# Changes to an antibody Fv against a DUF6314 domain-containing protein

The target was a DUF6314 domain-containing protein from Cryptosporangium.

Target sequence: MNPYDLVGEWELARRVVDQATGVHGRVSGDLRVSAETEGLVFAESGVLLWEGHRLPVSRVSRLRSVDGEWWMLFEDGRPFHPWRPGVPVVHPCGADTYDGLVDVDQDGRRMRTLWDVHGPAKSQRLITRFTRRGGFRQIG

Starting Fv, numbered sequentially along each chain: VH: EVQLVQSGAEVKKPGSSVKVSCKASGYTFTDHYMHWVRQAPGQGLEWIGEIDPEDGGTKYNQKFKDRATLTVDKSTSTAYMELSSLRSEDTAVYYCARDLDPTDPGGLVVWGQGTLVTVSS VL: DIQMTQSPSSVSASVGDRVTITCKASQSIYDELAWYQQKPGKSPKLLIYKADGRQSGVPSRFSDSGSGTDFTLTISSLQPEDFATYFCQQDVNFTLTFGGGTKVEIK

This is the structural model for those sequences.
Amino acid sequence: MNPYDLVGEWELARRVVDQATGVHGRVSGDLRVSAETEGLVFAESGVLLWEGHRLPVSRVSRLRSVDGEWWMLFEDGRPFHPWRPGVPVVHPCGADTYDGLVDVDQDGRRMRTLWDVHGPAKSQRLITRFTRRGGFRQIG
Amino acid sequence: EVQLVQSGAEVKKPGSSVKVSCKASGYTFTDHYMHWVRQAPGQGLEWIGEIDPEDGGTKYNQKFKDRATLTVDKSTSTAYMELSSLRSEDTAVYYCARDLDPTDPGGLVVWGQGTLVTVSS
Amino acid sequence: DIQMTQSPSSVSASVGDRVTITCKASQSIYDELAWYQQKPGKSPKLLIYKADGRQSGVPSRFSDSGSGTDFTLTISSLQPEDFATYFCQQDVNFTLTFGGGTKVEIK
Repeated sequence: MNPYDLVGEWELARRVVDQATGVHGRVSGDLRVSAETEGLVFAESGVLLWEGHRLPVSRVSRLRSVDGEWWMLFEDGRPFHPWRPGVPVVHPCGADTYDGLVDVDQDGRRMRTLWDVHGPAKSQRLITRFTRRGGFRQIG
Repeated sequence: EVQLVQSGAEVKKPGSSVKVSCKASGYTFTDHYMHWVRQAPGQGLEWIGEIDPEDGGTKYNQKFKDRATLTVDKSTSTAYMELSSLRSEDTAVYYCARDLDPTDPGGLVVWGQGTLVTVSS
Repeated sequence: DIQMTQSPSSVSASVGDRVTITCKASQSIYDELAWYQQKPGKSPKLLIYKADGRQSGVPSRFSDSGSGTDFTLTISSLQPEDFATYFCQQDVNFTLTFGGGTKVEIK
């Protein structure tokens, strides 16, 4: 799968579970994947519904080829994780550890991410589902 | 009521082909992937593949890639699985099954009644 | 490829027993696991898709635990209708692999 095949508009649905308390949050929104000179920009936006509260949320990430391997980076360019669909990855973040899995369907119509966040004071699970809007397919 | 209704049992000779149908009702046919799973007598479940009814795109278990063909007819809301070059070990019950959500293929929430295919020499 | 090893292959139990079925993946599948029940002559029935929890109408005596590679289905107090074969199934990268099954039989 060529990462540039992901360019386009996606529907986003995320579940956030606090595993210690059992509290659930949900995000509904959009992902826009756009090409730029050195890779891709992943722009997420949506609304978090958590215990009756509605909070706007957004995130920008960048996918770049670094020394022949694709990496997901934070907006500021710090590395987050290697891009290895179907293979578990780990991101240490201070006292916390993020254990993740990215699934990308070979036809570029479905993506799913799973993140388990473990730290001294938290245990969270994030499950995000992406569905390409309108069946649109774009060659970058 | 969501239902998947499959064609009847078949008896086939080795080397021939079989085509099993699966008619869907009670939901928008193109909103979900259709999967095919088989079960030999007294054995476990084996995934054959999936098809997206929207555009006919398929994915196969590598074991079956050269012999299985999945198709759909959107006008009749019917999915088909054809298996060629049949051998005695292909004797099994063949199921169609619908996903829970396109991004959750392991959530096979609706199953057809199964179609027994017997391959005898 | 991800292999799913399910154990035991069978168990003899009485009504009221606690039954534990295990499923081990050859690599982490996180929460991308489903459990199915199949009675003789019937189609499989989805009990739990771990990411979403128990399906509607599935009794609370069915529970699952684990993450990553080691998973457990527990029936806390076995009922007459629970004698069946149980399968786990992974769906990482939108491909499906089933465990070999566990037959729960009347002692």

All structures and binding outcomes here were computed, not measured.

## VH Asp55Ser + VL Asn93Asp

In the starting design, VH Asp55 formed salt bridges with target Arg109 and Arg137, and the VL Asn93 backbone hydrogen-bonded to target Asp103. Changing them to serine and aspartate was predicted to be damaging. The variant could not be placed reliably, but lost charge pairing or repulsion from Asp103 may have contributed.

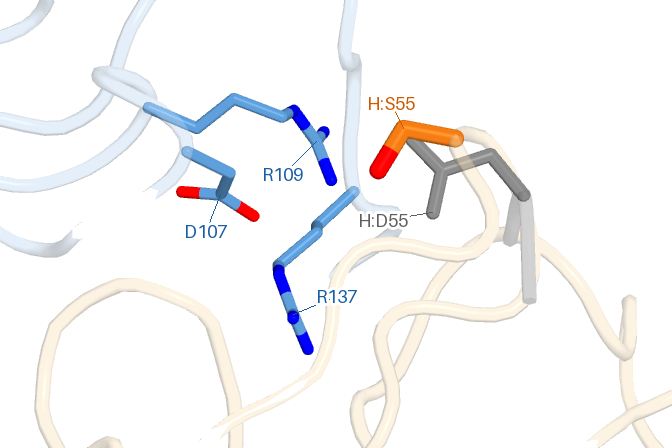
VH Asp55Ser is shown with the old side chain in gray, the new in orange, and target Asp107, Arg109 and Arg137 in blue. In every panel, a dashed line is a polar contact in that particular model; some don't hold up in repeat predictions, and the text doesn't count them.

## VL Tyr49Gln + VL Phe94Leu

VL Tyr49, in the framework, only grazed target Arg129, whereas VL Phe94 in CDR-L3 lay against target Asp103, Asp105, Arg110 and Met111. This variant was expected to reduce affinity sharply. No dependable model emerged; possibly leucine could not cover the surface that the aromatic ring had.

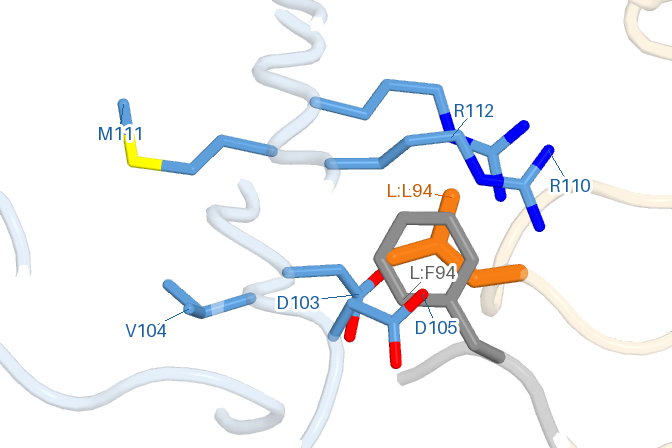
VL Phe94Leu with target Asp103, Asp105, Arg110 and Met111.

## VH Asp104Ser + VL Asn93Ser

VH Asp104 in CDR-H3 formed a salt bridge with target Arg129, while VL Asn93 made its backbone bond to target Asp103. Serine at both positions was predicted to be damaging. The binding geometry was uncertain, though serine may have been too short to engage Arg129.

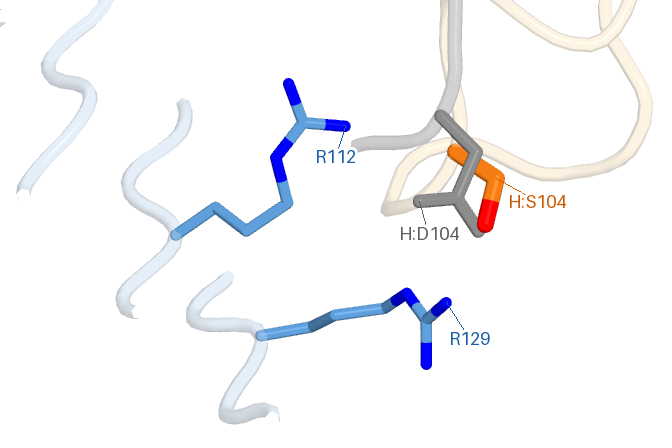
VH Asp104Ser, overlaid on the earlier pose, with target Arg112 and Arg129.

## VH Tyr33Gln + VH Glu54Trp

VH Tyr33 in CDR-H1 hydrogen-bonded to target Asp107 and rested against target Arg110; VH Glu54 scarcely reached target Arg109. Together, the changes were predicted to be highly damaging. Without a trustworthy structure, the lost tyrosine ring and the bulky tryptophan both remained possible causes.

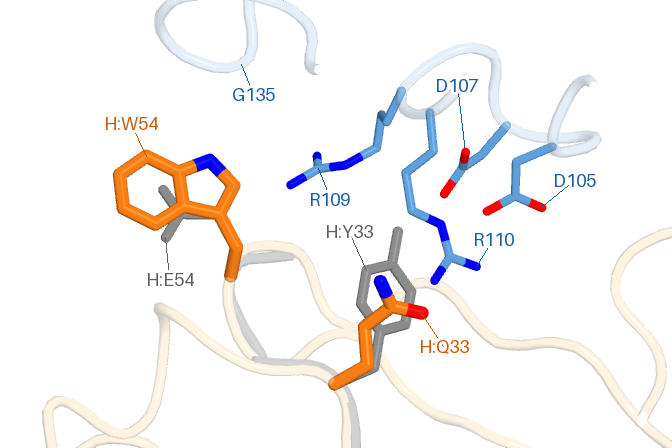
VH Tyr33Gln + VH Glu54Trp, overlaid on the earlier pose, with target Asp107, Arg109 and Arg110.

## VH Tyr33Glu + VL Asp52Phe

This variant replaced the same tyrosine along with VL Asp52, the CDR-L2 salt-bridge partner of target Arg15. It was expected to reduce affinity. Its contacts were unresolved, but phenylalanine could not have preserved that salt bridge, and glutamate may have repelled target Asp107.

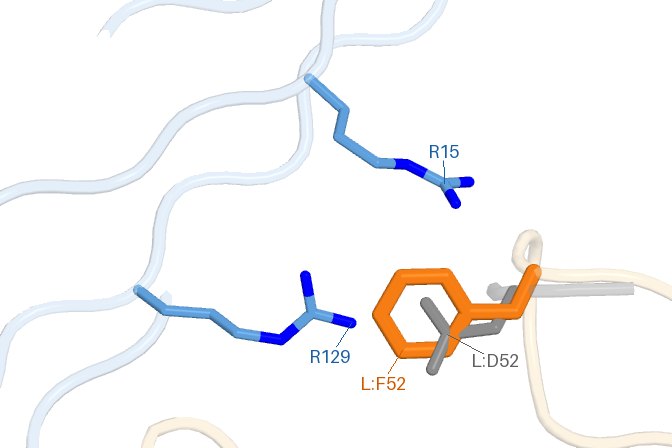
VL Asp52Phe, overlaid on the earlier pose, with target Arg15 and Arg129.

## VH Lys59Glu + VL Phe94Val

VH Lys59 paired with target Asp105 while sitting near the like-charged target Arg110, and VL Phe94 touched both. Reversing the charge and removing the ring was predicted to be severely damaging, so the starting design remained the best so far. No reliable placement was found; an acid facing Asp105 and the smaller valine were both plausible liabilities.

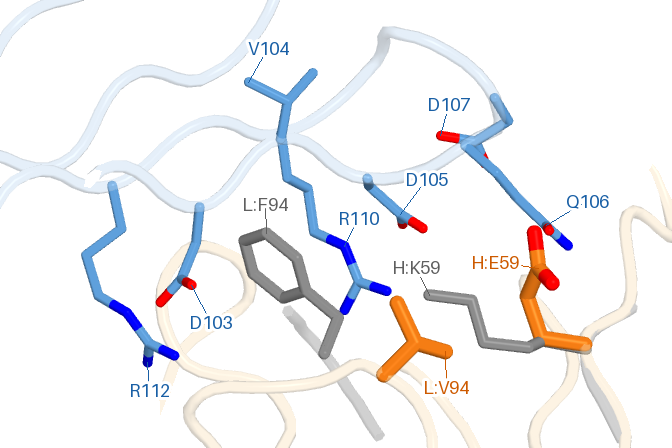
VH Lys59Glu + VL Phe94Val, overlaid on the earlier pose, with target Asp103, Asp105 and Arg110.

## VH Asp104Asn + VL Asp52Glu

VH Asp104 and VL Asp52 formed salt bridges with target Arg129 and Arg15, respectively. Neutralizing the first and lengthening the second was predicted to be advantageous, and both changes were carried forward.

VH Asn104 still lay against Arg129 and hydrogen-bonded to it, suggesting that a neutral amide sufficed. VL Glu52 had no consistent partner, but VL Asp31 took over Arg15. VH Lys59 lost its bridge to target Asp105. These contacts did not clearly explain the gain.

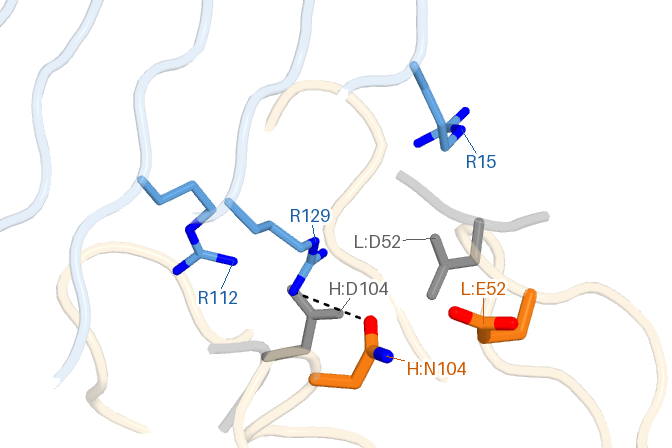
VH Asp104Asn + VL Asp52Glu with target Arg15, Arg112 and Arg129.

## VH Pro102Arg + VL Ala51Gly

VH Pro102 in CDR-H3 brushed target Arg110 and Thr131, and the VL Ala51 backbone hydrogen-bonded to target Arg26. The variant was expected to enhance affinity and became the best design so far.

The Fv shifted, with VH Arg102 forming a salt bridge to target Glu11 and a hydrogen bond to the target Arg132 backbone. VL Gly51 kept the backbone bond, and VH Lys59 regained target Asp105. The long, positive arginine plausibly supplied a new anchor, although its effect was not separated from the glycine's.

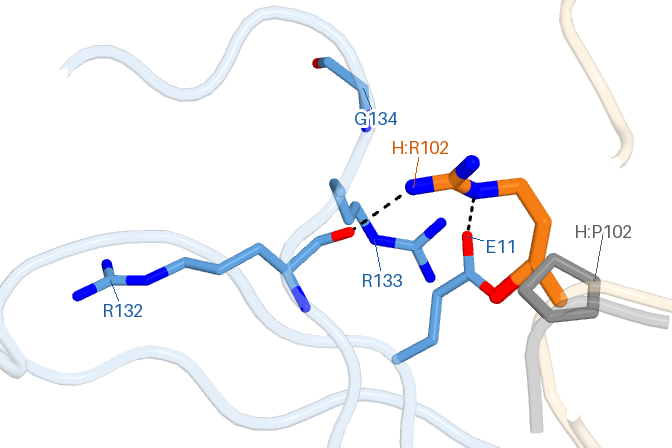
VH Pro102Arg with target Glu11 and Arg132, the old binder overlaid on the new pose.

## VL Glu32Met + VL Glu52Asp

By now VL Glu32 in CDR-L1 bridged target Arg15 and Arg129 and touched target Ile127, while VL Glu52 paired with target Arg26. These changes were predicted to be strongly damaging and were dropped. In a shifted pose, VL Met32 lay against target Leu101 and Arg112, and VL Asp52 paired with Arg15. The new packing probably could not replace an acid shared between arginines.

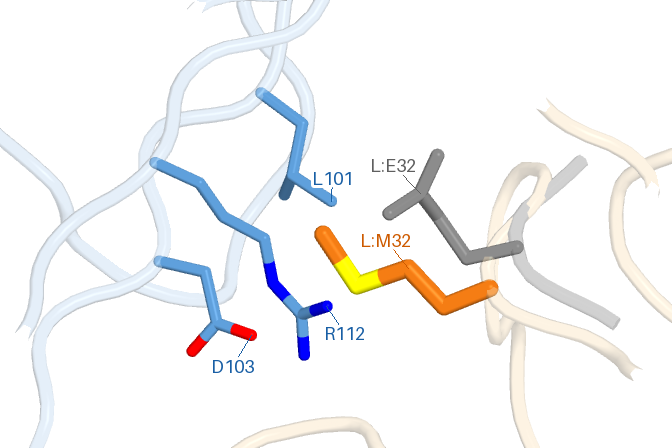
VL Glu32Met with target Leu101, Asp103 and Arg112, the old binder overlaid on the new pose.

## VH Asp55Lys + VH Gly106Gln

VH Asp55 in CDR-H2 paired with target Arg109, touched target Gly135 and hydrogen-bonded to the target Phe136 backbone; VH Gly106 had no stable contact. The variant was expected to reduce affinity greatly. VH Lys55 merely leaned on Arg109, VH Gln106 grazed target Arg129, and VH Arg102 lost its bond to target Arg132. A positive charge replacing the acid beside Arg109 was a likely cause.

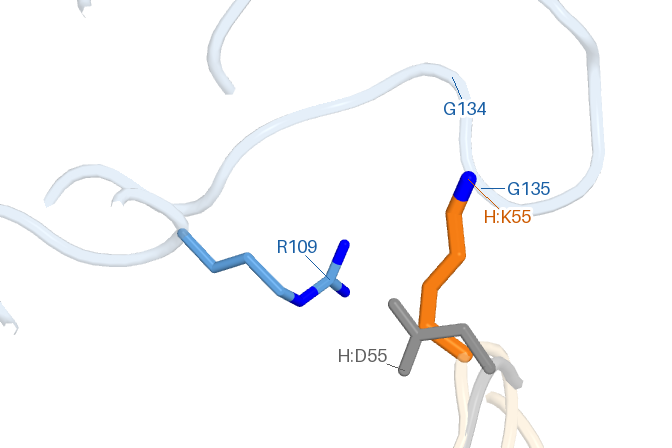
VH Asp55Lys with target Arg109, Gly134 and Gly135, the old binder overlaid on the new pose.

## VH Asp55Pro + VL Asp91Tyr

VH Asp55 held those same target loops, and VL Asp91 in CDR-L3 formed a salt bridge with target Arg129. Replacing both acids was predicted to be very damaging. The complex could not be modelled with confidence, but leaving the arginines with fewer counter-charges was a reasonable explanation.

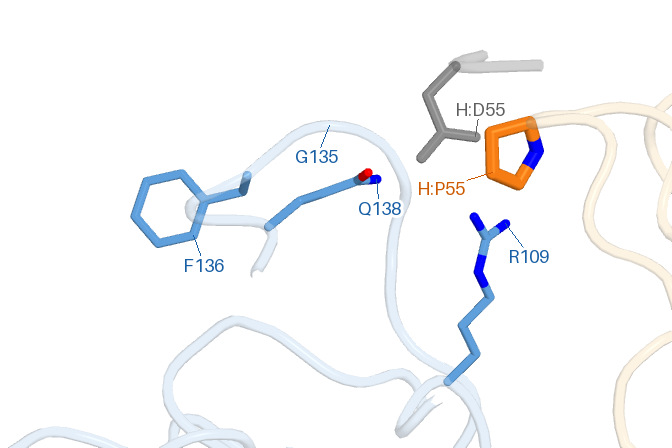
VH Asp55Pro with target Arg109, Gly135 and Phe136.

## VH Pro105Ala + VL Val92Phe

VH Pro105 rested against target Arg110, and VL Val92 against target Arg112. This pair of changes was predicted to be advantageous and was kept.

VH Ala105 only skimmed target Arg110 and Arg129, while VL Phe92 lay against Arg112 and bonded to it through its own backbone. VL Asp31 and VL Ser67 also engaged target Arg125. The broad ring may have suited the flat end of arginine, or removing proline may have let CDR-H3 settle.

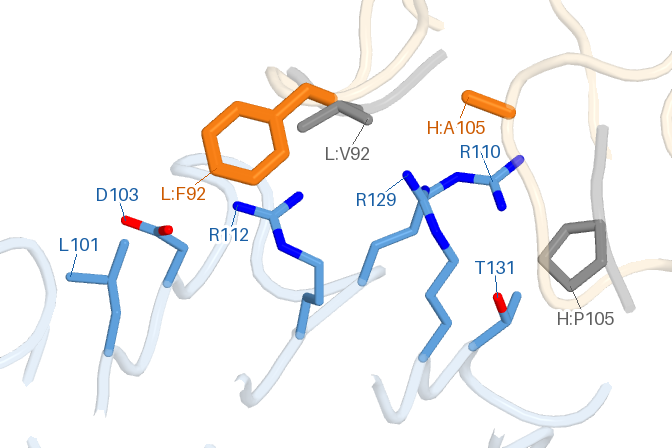
VH Pro105Ala + VL Val92Phe with target Arg110, Arg112 and Arg129.

## VH Asn104Ser + VL Phe92Val

In the best design so far, VH Asn104 lightly touched target Arg110 and Arg129, and VL Phe92 held target Arg112. Shrinking both was expected to reduce affinity. VH Ser104 made no lasting contact, while VL Val92 kept both the packing and the backbone bond. That bond evidently did not require phenylalanine, and the contacts left the decline largely unexplained.

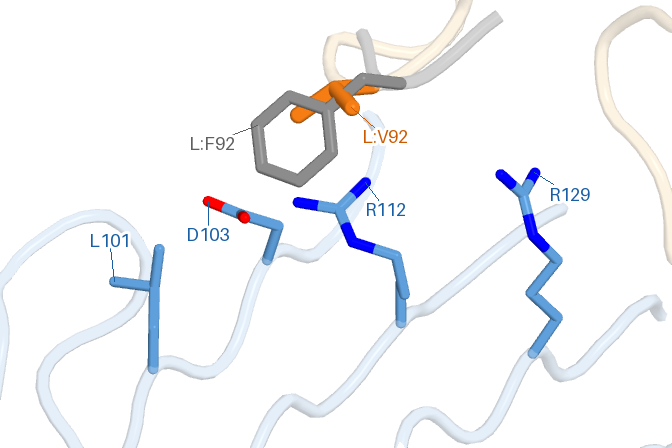
VL Phe92Val with target Leu101, Asp103 and Arg112.

## VH Asp55Ile + VL Tyr30Met

VH Asp55 engaged target Arg109 and the target Phe136 backbone, and VL Tyr30 in CDR-L1 covered target Leu114 and Arg125. The variant was predicted to be highly damaging and was not kept. VH Ile55 touched Arg109 without either polar bond, and VL Met30 lay on target Leu101 and Leu114. The missing aspartate probably mattered, though losing the tyrosine may have too.

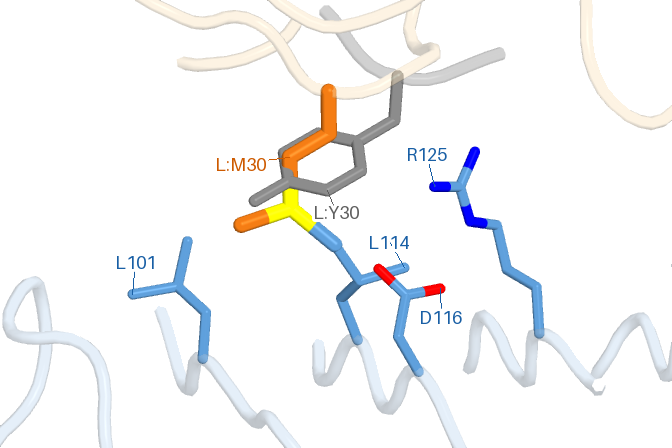
VL Tyr30Met with target Leu101, Leu114 and Arg125.

## The final design

The overall best design carried VH Pro102Arg + Asp104Asn + Pro105Ala and VL Ala51Gly + Asp52Glu + Val92Phe. Together these were expected to enhance affinity greatly over the start, and the interface was modelled with confidence.

Final sequence: VH: EVQLVQSGAEVKKPGSSVKVSCKASGYTFTDHYMHWVRQAPGQGLEWIGEIDPEDGGTKYNQKFKDRATLTVDKSTSTAYMELSSLRSEDTAVYYCARDLDRTNAGGLVVWGQGTLVTVSS VL: DIQMTQSPSSVSASVGDRVTITCKASQSIYDELAWYQQKPGKSPKLLIYKGEGRQSGVPSRFSDSGSGTDFTLTISSLQPEDFATYFCQQDFNFTLTFGGGTKVEIK

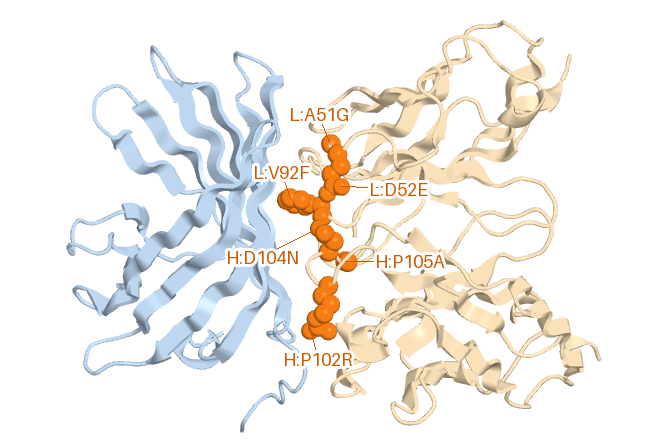
The whole final complex, with the target in pale blue, the binder in pale orange and side chains differing from the start as orange spheres.

## What the predictions favored

The predictions favored acids facing this arginine-rich site. VH Glu50 met target Arg110, VH Asp52 and Asp55 met target Arg109, and VL Asp31 met target Arg125. VL Glu32 and Asp91 shared target Arg129, with the former also reaching target Arg15. Basic side chains suited places with an acidic partner: VH Arg102 at target Glu11, and VH Lys59 at target Asp105.

Aromatic rings at VH 33 and VL 30, 92 and 94 provided packing across the target's strands. At VH 104, the favored design had a neutral amide, while both serine variants fared worse.

Because changes came in pairs, preferences at single positions remained inferences. The most consistent predictions argued against removing the acid at VH 55, replacing VH Tyr33 with glutamine or glutamate, and shrinking VL Phe94 to an aliphatic side chain.